The target was a DUF6682 family protein from Pseudomonadota, or possibly one domain of it, and the binder was a helical miniprotein of 90 residues. The site spanned helices, strands and loops, with a patch of hydrophobic side chains beside a stretch of charged ones.

Target sequence: MPITARDVITRVRDTTLDNTEGGVRWLDDELIRYINDASQAIVQLKPSAHPINTTMLMSPGTLQQAPQGAIVVIDVVRNVNGSSIRRIDRDVLDIGHPDWHLMSQQPSVRHYMLEAHDPTRFYVYPPSDGSGSINLIYSAEPPMINTLDATLPLAATYLNAYTDYVLYRAYSKDAEFAANREQASWYYQAFTQGLGVRMQTERNVQGEDPTPGAP

Starting binder: SIKEYLENRYEEFKERLKAYKKQGAPLEDFEQLNELIFEQFPVFPEFLQKNPKLFEKFLDLYADVYEVVQDLEDEENGNDYALYRRARRR

Predicted structure:
């Protein structure tokens, strides 16, 4: 069951008692902005939260580029209508068959290797002739939403992560008060613990917007 | 012969991988096995290039060990890609 921005905002307002007729402390547009930031933060910390399983036509040669919007290649699964593609370290080919980039191009490939500098690119072996398609799984930038009824880009299992992140941001806005700083810190820790990313939590927190794309 | 030597090494490595998986060997054992397999490629490179079927058998075996190494490293570092890759490939 997909979740909407309204689902998150309702939970945030209920938690903070910011749901009275007399006015609200955080406007819907502001909370929607925090929701968009939450999508980015979740995928940055857990790329598998936004996986795309697709078919991709290979480019000729060895170097391949994941589709527009990719953050990281997770897996190169198989040739379409063909055999599995097995991951290896490029050094094996660099040492064992140094001219491998110049080998005869083939419609299907047997191996892939991740590009060290750019997680959105990978090599294939033998070189592709550009006629074959492969099944690729990658993580992509989550789309932004702009209305209360918009479906959020991540699965309903992330509802608590969205809620905790938005609460972290809401309390961070008023962080001049010590109680709010404690609440913000608590919700950020709940957010990261709920994602299972304990080693990254102490570095990404403390009152201000996390930078999207930070390691 | 070179062919017999390489075929014997292939079977030795294959059986060792099988044993390591069965006993739940630590990351270091798989890393050592992966390095031993890697070291075969530069020893007879012209022979392997002229014998593509054997070359691909060694690449496939290397890939089998390499995937285990990567999965275990990802688990040690708290990275969920290993679990995800295994679930998606099945």
């Amino acid at each position: 069951m997909p979740i909407t921005a309204r689902d998150v905002i309702t939970r945030v307002r209920d938690t903070t008692l910011d749901n009275t007729e007399g006015g609200v402390r955080w406007l819907d547009d502001e909370l929607i902005r925090y929701i968009n930031d939450a999508s980015q933060a979740i995928v940055q910390l857990k790329p598998s939260a936004h996986p795309i399983n697709t078919t991709m036509l290979m480019s000729p040669g060895t170097l391949q580029q994941a589709p527009q919007g990719a953050i990281v290649v997770i897996d190169v699964v198989r040739n379409v209508n063909g055999s599995s593609i097995r991951r290896i370290d490029r050094d094996v080919l660099d040492i064992g068959h140094p001219d491998w980039h110049l080998m005869s191009q083939q419609p299907s490939v047997r191996h892939y290797m991740l590009e060290a500098h750019d997680p959105t690119r990978f090599y294939v072996y033998p070189p592709s002739d550009g006629s074959g398609s492969i099944n690729l799984i990658y993580s992509a930038e989550p789309p932004m939403i702009n209305t209360l009824d918009a479906t959020l880009p991540l699965a309903a299992t992330y509802l608590n992560a969205y809620t905790d992140y938005v609460l972290y941001r809401a309390y961070s806005k008023d962080a001049e008060f010590a109680a709010n700083r404690e609440q913000a810190s608590w919700y950020y820790q709940a957010f990261t613990q709920g994602l299972g990313v304990r080693m990254q939590t102490e570095r990404n927190v403390q009152g201000e917007d996390p930078t999207p794309g930070a390691p | 012969s070179i062919k017999e030597y390489l075929e014997n090494r292939y079977e030795e490595f294959k059986e060792r991988l099988k044993a390591y998986k069965k006993q739940g060997a630590p990351l270091e054992d798989f890393e050592q096995l992966n390095e031993l397999i890697f070291e075969q490629f530069p020893v007879f490179p012209e022979f392997l290039q002229k014998n593509p079927k054997l070359f691909e058998k060694f690449l496939d075996l290397y890939a089998d060990v390499y995937e285990v190494v990567q999965d275990l490293e990802d688990e040690e570092n708290g990275n969920d890609y290993a679990l995800y890759r295994r679930a998606r490939r099945r």

All structures and outcomes here were computed, with designs judged on their predicted interfaces and no affinity measured.

At the start, the binder's second and third helices lay against the target around Val92 and Gly96. Its fourth helix ran past target Arg110 and the loop from Arg86 to Asp89, while its fifth reached target Lys46, Asp75 and Ile137. Each variant was made from the best design so far, the current lead, and compared with it.

## Variant 1: Q70L

Gln70, in the binder's fourth helix, rested against target Arg87. Replacing it with leucine increased predicted affinity, and this variant became the current lead. Leu70 touched the same arginine. An arginine has a hydrocarbon stalk beneath its charged tip, and leucine may have suited that stalk better than a polar amide did.

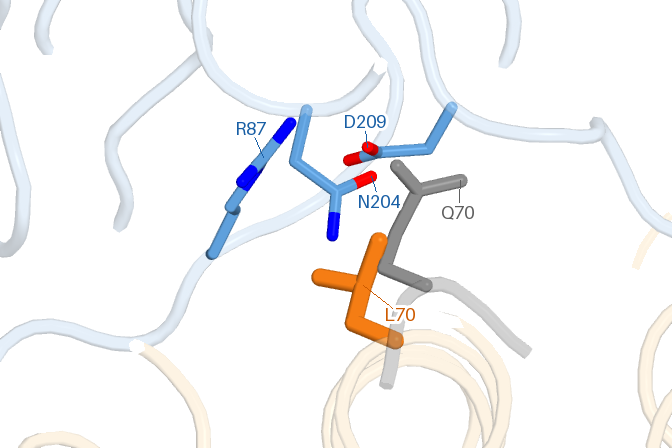
Q70L beside target Arg87, with the old side chain in gray, the new one in orange and target residues in blue. Each close-up shows one of several predicted models, with close polar atoms joined by dashes; the text goes by what most predictions agree on, which may be fewer bonds.

## Variant 2: Y84F

In the fifth helix, binder Tyr84 sat among target Ser48, Pro51, Ile74 and Ile137. With phenylalanine there, the design scored about level with the current lead, which stayed in place. The ring kept all those partners except Ile137, and binder Leu59 picked up target Val92. The hydroxyl apparently contributed little.

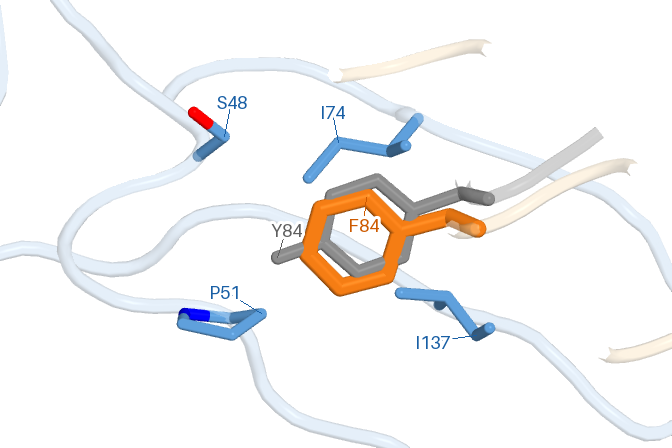
Y84F among target Ser48, Pro51, Ile74 and Ile137.

## Variant 3: L59Y+N77E

Both mutations fell in the binder's fourth helix, where Leu59 nestled against target Leu93, His111 and Tyr125, and Asn77 grazed target Arg203. Predicted affinity decreased sharply, and the pair was discarded. The binder could no longer be placed reliably on the target. Tyrosine may have been too bulky for the leucine's space, though the new glutamate could also have been responsible.

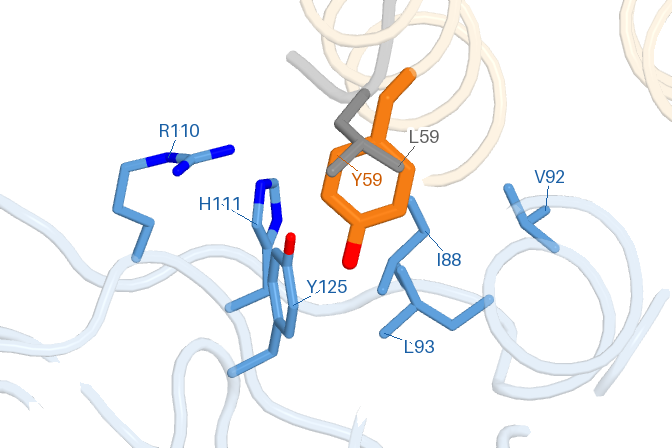
L59Y with target Leu93, His111, Tyr125 and their neighbors.

## Variant 4: Y81K

Binder Tyr81, in the fifth helix, leaned on target Ser48 and Ile74. The lysine variant scored far below the current lead and was set aside. Lys81 only brushed Ile74, the binder shifted, and its Tyr84 lost contact with Ile74. Weaker packing may have mattered in this particular setting, although that would not make tyrosine essential in every pose.

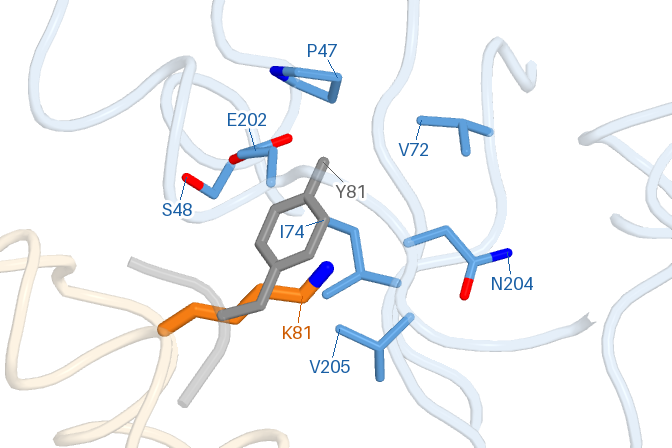
Y81K near target Pro47, Ser48 and Ile74.

## Variant 5: A19I

Ala19 lay in the binder's first helix and had no lasting contact with the target. Isoleucine left predicted affinity essentially unchanged and was not kept. It did not reach the target either, which probably explains the result, despite small contact changes elsewhere.

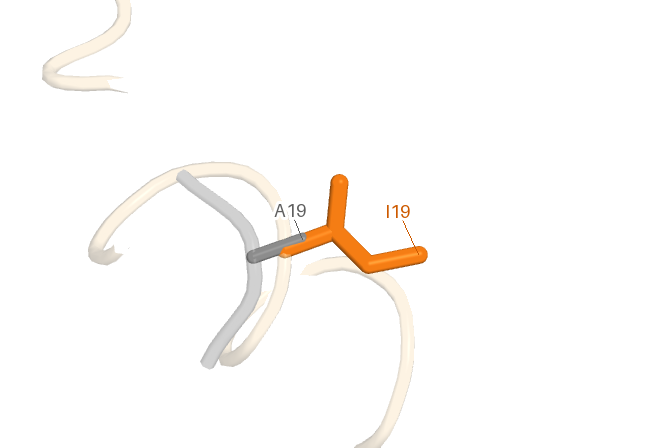
A19I, with no target residue close enough to draw.

## Variant 6: E56Y+Y62W

On the fourth helix, binder Glu56 formed a salt bridge with target Arg110 and a hydrogen bond with His111, while binder Tyr62 covered target Ile88, Asp89 and Val92. Mutating both brought a large decrease in predicted affinity, so neither change was retained.

Tyr56 lay against target Arg110 and Tyr125, without the salt bridge or hydrogen bond. Trp62 kept the old ring's partners, but binder Tyr66 lost target Asp89. The cost could have come from the missing charge pair, crowding by the larger ring, or both.

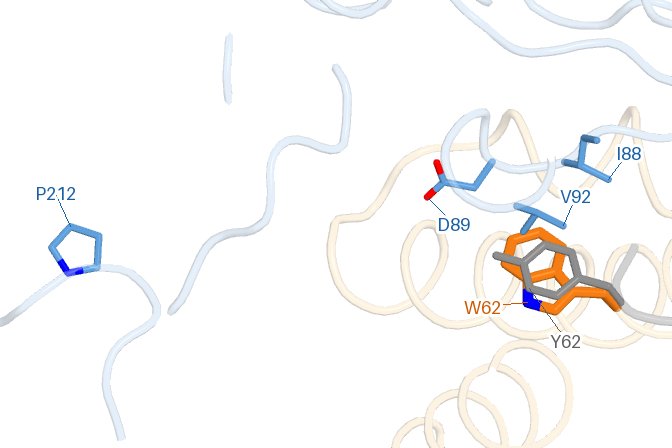
Y62W beside target Ile88, Asp89 and Val92.

## Variant 7: E73I+N79Q

Neither Glu73, in the binder's fourth helix, nor Asn79, in the following loop, touched the target consistently. The double mutant scored far below the current lead and was dropped. The binder moved, with Gln79 skimming target Leu45, Lys46 and Pro47, and Ile73 finding no regular partner. These contacts do not explain so large a loss.

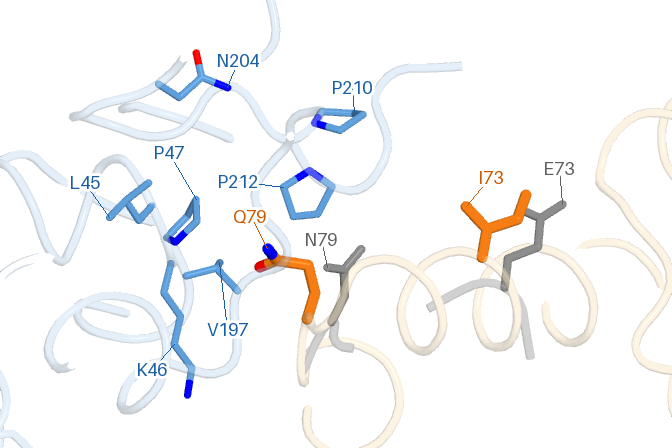
N79Q and E73I, with target residues including Leu45, Lys46 and Pro47.

## Variant 8: Y62D

This mutation put a short, charged side chain in place of binder Tyr62, whose ring lay across target Ile88, Asp89 and Val92. Predicted affinity decreased, and tyrosine stayed. Asp62 made a hydrogen bond to the backbone of Asp89 and still touched Val92, but gave up Ile88. Farther off, binder Asp80 lost its salt bridge to target Lys46. The new bond probably could not repay the lost packing, especially with a negative charge placed near another aspartate.

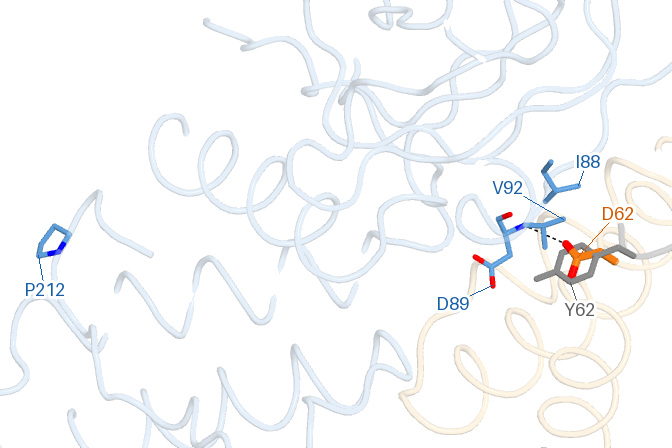
Y62D next to target Ile88, Asp89 and Val92.

## Variant 9: D60Y+R88Y

Binder Asp60, in the fourth helix, made only glancing contact with target Arg86 and His111, and binder Arg88, in the fifth, rested on target Val77. With tyrosine at both positions, the variant scored about the same as the current lead and was not adopted.

Tyr60 settled against target Arg86, Arg110 and His111, and Tyr88 against target Asn53 and Ile137. Binder Arg89 gained hydrogen bonds to the target backbone, but binder Tyr84 lost target Ile74 and Ile137. The gains and losses may have canceled.

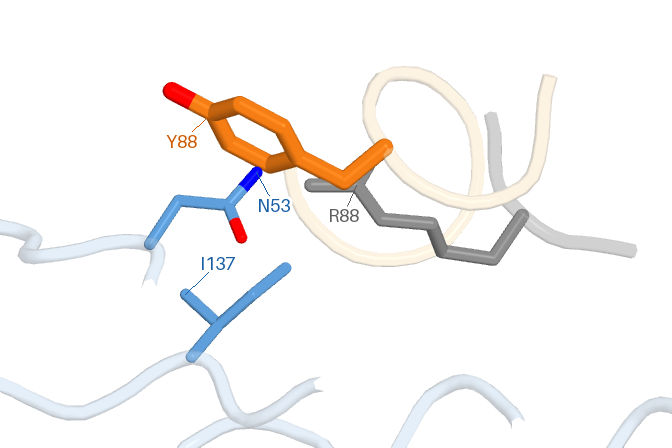
R88Y near target Asn53 and Ile137, with the old binder laid onto the new pose.

## Variant 10: Y62L

Here binder Tyr62 traded the ring that met target Ile88, Asp89 and Val92 for a smaller hydrophobic group. The variant scored below the current lead and went no further. Leu62 reached only Val92, the pose changed, and the losses included binder Tyr66's contact with target Asp89. Hydrophobicity alone seemed insufficient without the reach of a broad, flat ring.

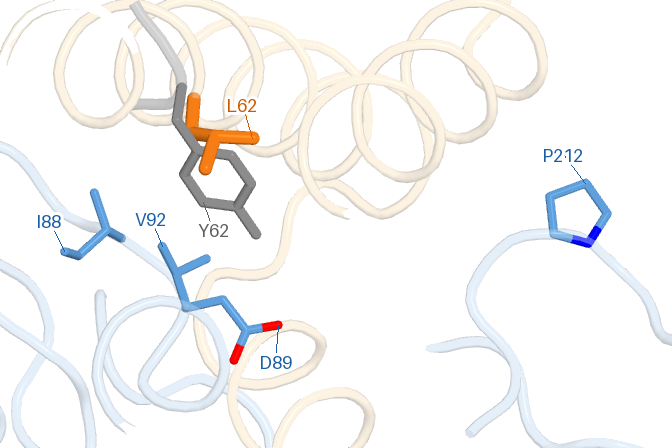
Y62L alongside target Ile88, Asp89 and Val92.

## Variant 11: E73R+D80E

Binder Glu73 had no regular target partner, while Asp80, in the fifth helix, formed a salt bridge with target Lys46 and a hydrogen bond with Ser48. Predicted affinity held about steady after both mutations, leaving the current lead in place. Arg73 just reached target Asp209, and Glu80 kept the salt bridge but lost the hydrogen bond. Preserving the negative charge at position 80 may have been enough.

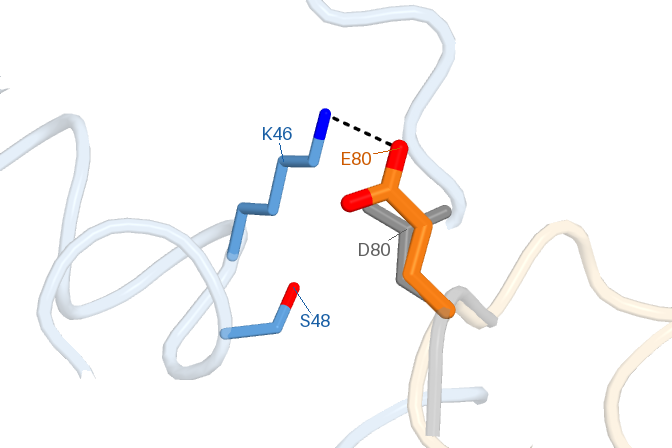
D80E with target Lys46 and Ser48.

## Variant 12: P42A+Y81K

Pro42, in the binder's second helix, pressed against target Ile95, and binder Tyr81 against target Ser48 and Ile74. Together the mutations increased predicted affinity, and both joined Q70L in the current lead.

Ala42 and Lys81 touched those partners only lightly. The binder shifted, bringing its Phe41, Pro45 and Gln49 against target Gly96, while some contacts disappeared, including the hydrogen bond from binder Glu56 to target His111. Proline restricts a helical backbone, so removing it may have let this region settle closer to the glycine, which has no side chain in the way.

Y81K alone had scored far below the same parent, so adding P42A reversed the outcome. P42A was never tested alone, however, and whether the lysine helped in its company remained unknown.

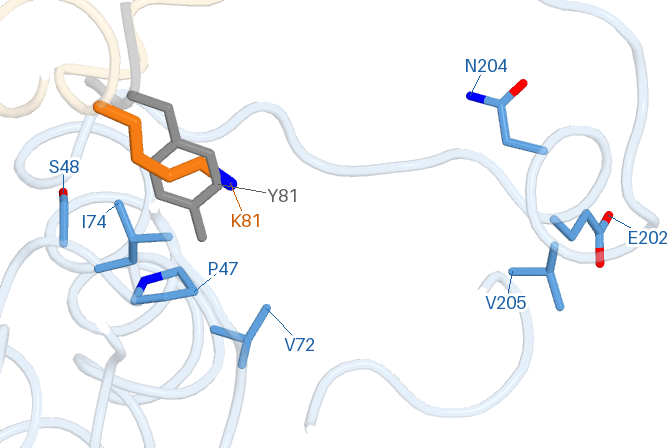
Y81K with nearby target residues, including Pro47, Ser48 and Ile74.

## Variant 13: S1G

Ser1, at the binder's amino terminus, made no persistent target contact. The glycine variant scored on a par with the new lead and was not kept. Gly1 also stayed clear of the target. The pose moved and binder Arg89 lost its hydrogen bonds to the backbone of target Val76 and Val77, suggesting that these were not decisive.

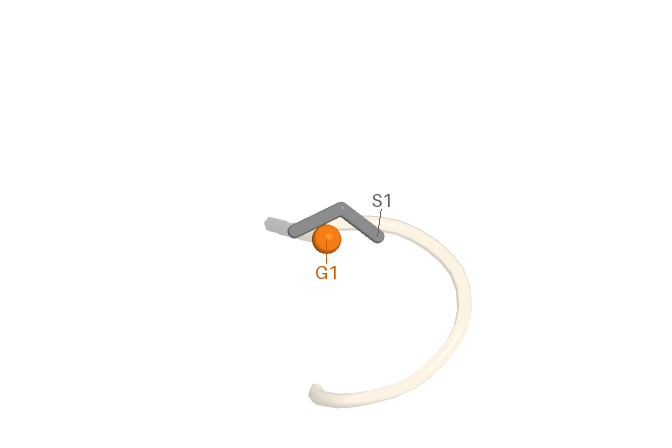
S1G, with no target residue near enough to show.

## Variant 14: E11D+Y84F

Glu11, in the binder's first helix, lay outside the interface, and binder Tyr84 now touched target Pro51 and Ile137. There was no appreciable change in predicted affinity, and the current lead stood. In a shifted pose, neither Asp11 nor Phe84 held a target contact, and binder Asp80 lost its salt bridge to target Lys46. This part of the fifth helix appeared to tolerate some loosening.

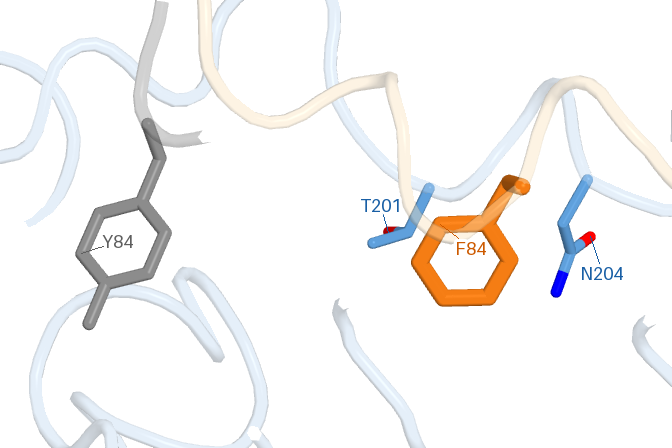
Y84F near target Thr201 and Asn204, with the old binder overlaid on the new pose.

## Variant 15: Q49S+Y62L

Gln49, in the binder's third helix, made a hydrogen bond to the backbone of target Gly96 and lay against both Gly96 and His97. Binder Tyr62 still spanned target Ile88, Asp89 and Val92. Predicted affinity decreased steeply, and the pair was rejected.

The binder shifted, Ser49 retained only His97, and Leu62 retained only Val92. Serine was probably too short to reach the backbone. That may have added to the penalty seen for Y62L alone, although the earlier test used a different lead.

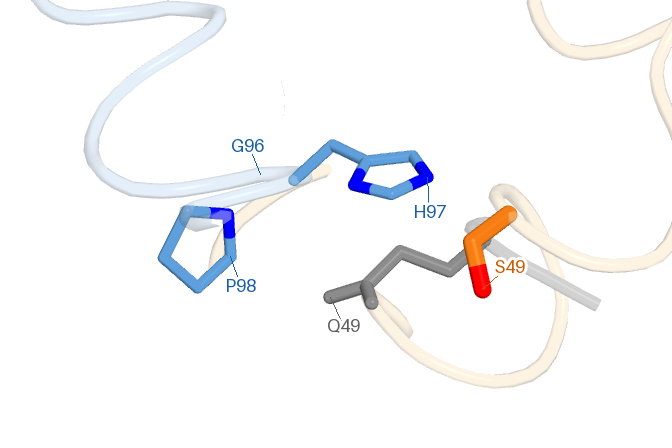
Q49S beside target Gly96, His97 and Pro98.

## Variant 16: E11D

Binder Glu11, which had no stable partner on the target, was now shortened on its own. The variant scored roughly even with the current lead and was left behind. Asp11 remained outside the interface, though binder Ala63 lost touch with target Arg86. Keeping the same charge at a remote position probably disturbed little.

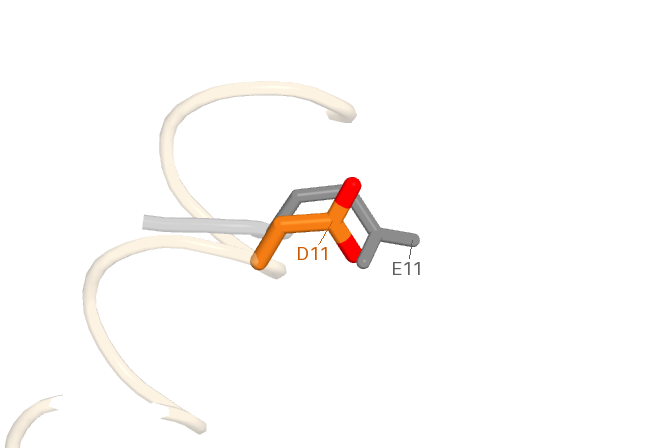
E11D, with no target residue within drawing distance.

## Variant 17: E46K+Y84F

The binder's Glu46, in the third helix, did not steadily engage the target, whereas its Tyr84 met target Pro51 and Ile137. Predicted affinity stayed about where it was, and neither mutation was carried forward. The new lysine found no partner, while Phe84 kept the tyrosine's contacts and added target Ile74. The charge reversal was probably tolerated because it lay off the contact surface.

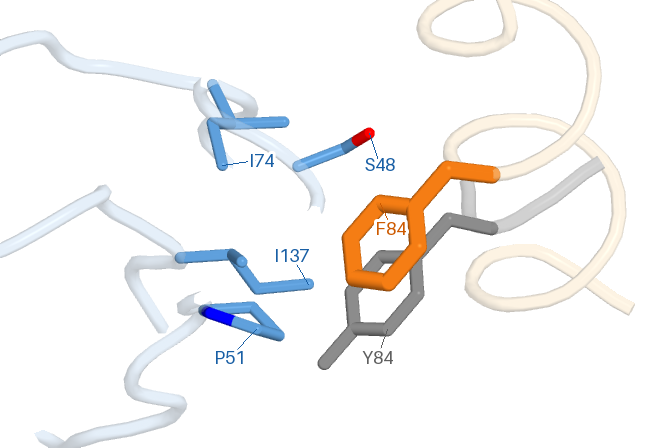
Y84F with target Ser48, Pro51, Ile74 and Ile137.

## Variant 18: Y84F

This time the only change was to remove the hydroxyl from binder Tyr84, next to target Pro51 and Ile137. The result scored much like the current lead and did not replace it. Phe84 kept those neighbors and added target Ser48. As the pose shifted, binder Arg88 took over from Arg89 in the salt bridge to target Asp75, suggesting that the fifth helix had several comparable ways to sit.

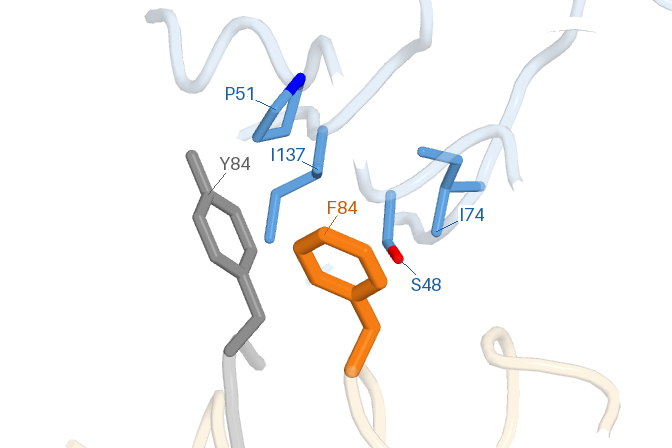
Y84F shown against target Ser48, Pro51, Ile74 and Ile137.

## What this target wants from a binder

The best design overall was variant 12, carrying P42A+Q70L+Y81K. It scored far above the starting binder, and its interface was predicted with confidence.

Final binder: SIKEYLENRYEEFKERLKAYKKQGAPLEDFEQLNELIFEQFAVFPEFLQKNPKLFEKFLDLYADVYEVVLDLEDEENGNDKALYRRARRR

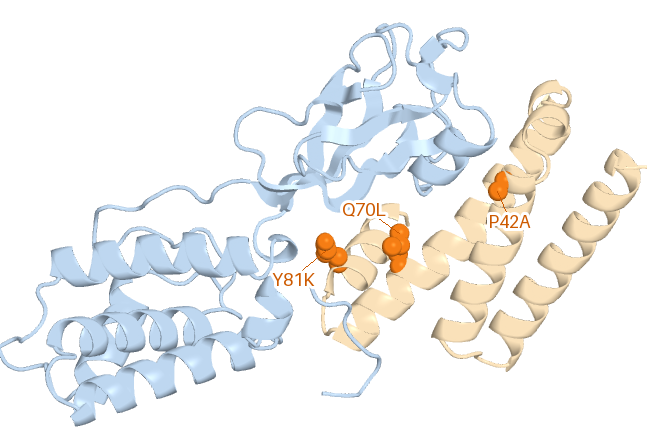
The final complex, with the target in pale blue, the binder in pale orange and the side chains changed by P42A+Q70L+Y81K as orange spheres.

Along the binder's fourth helix, the predictions favored tyrosine at position 62, lying across target Ile88, Asp89 and Val92, and leucine over glutamine at 70, against target Arg87. They also supported keeping binder Leu59 against target Leu93, His111 and Tyr125, binder Glu56 paired with target Arg110, and the third helix's Gln49 bonded to target Gly96, although each was mutated only as part of a pair. Alanine at binder position 42 was favored over proline when Lys81 was present.

Other contacts persisted without being tested. Binder Phe38, Phe41 and Phe55 covered the hydrophobic patch around target Val92 and Leu93, binder Asp64 and Glu67 paired with target Arg86, and binder Arg89 paired with target Asp75. Among the tested positions in the fifth helix, 84 accepted either tyrosine or phenylalanine, and 80 appeared to accept either acidic side chain.

The predictions argued against smaller side chains at binder position 62, Y81K without P42A, the pairs that put larger aromatic residues at 56, 59 or 62, and E73I+N79Q. Overall, they favored close-fitting hydrophobic side chains around target Ile88 to Gly96, flanked by acidic residues facing the target's arginines.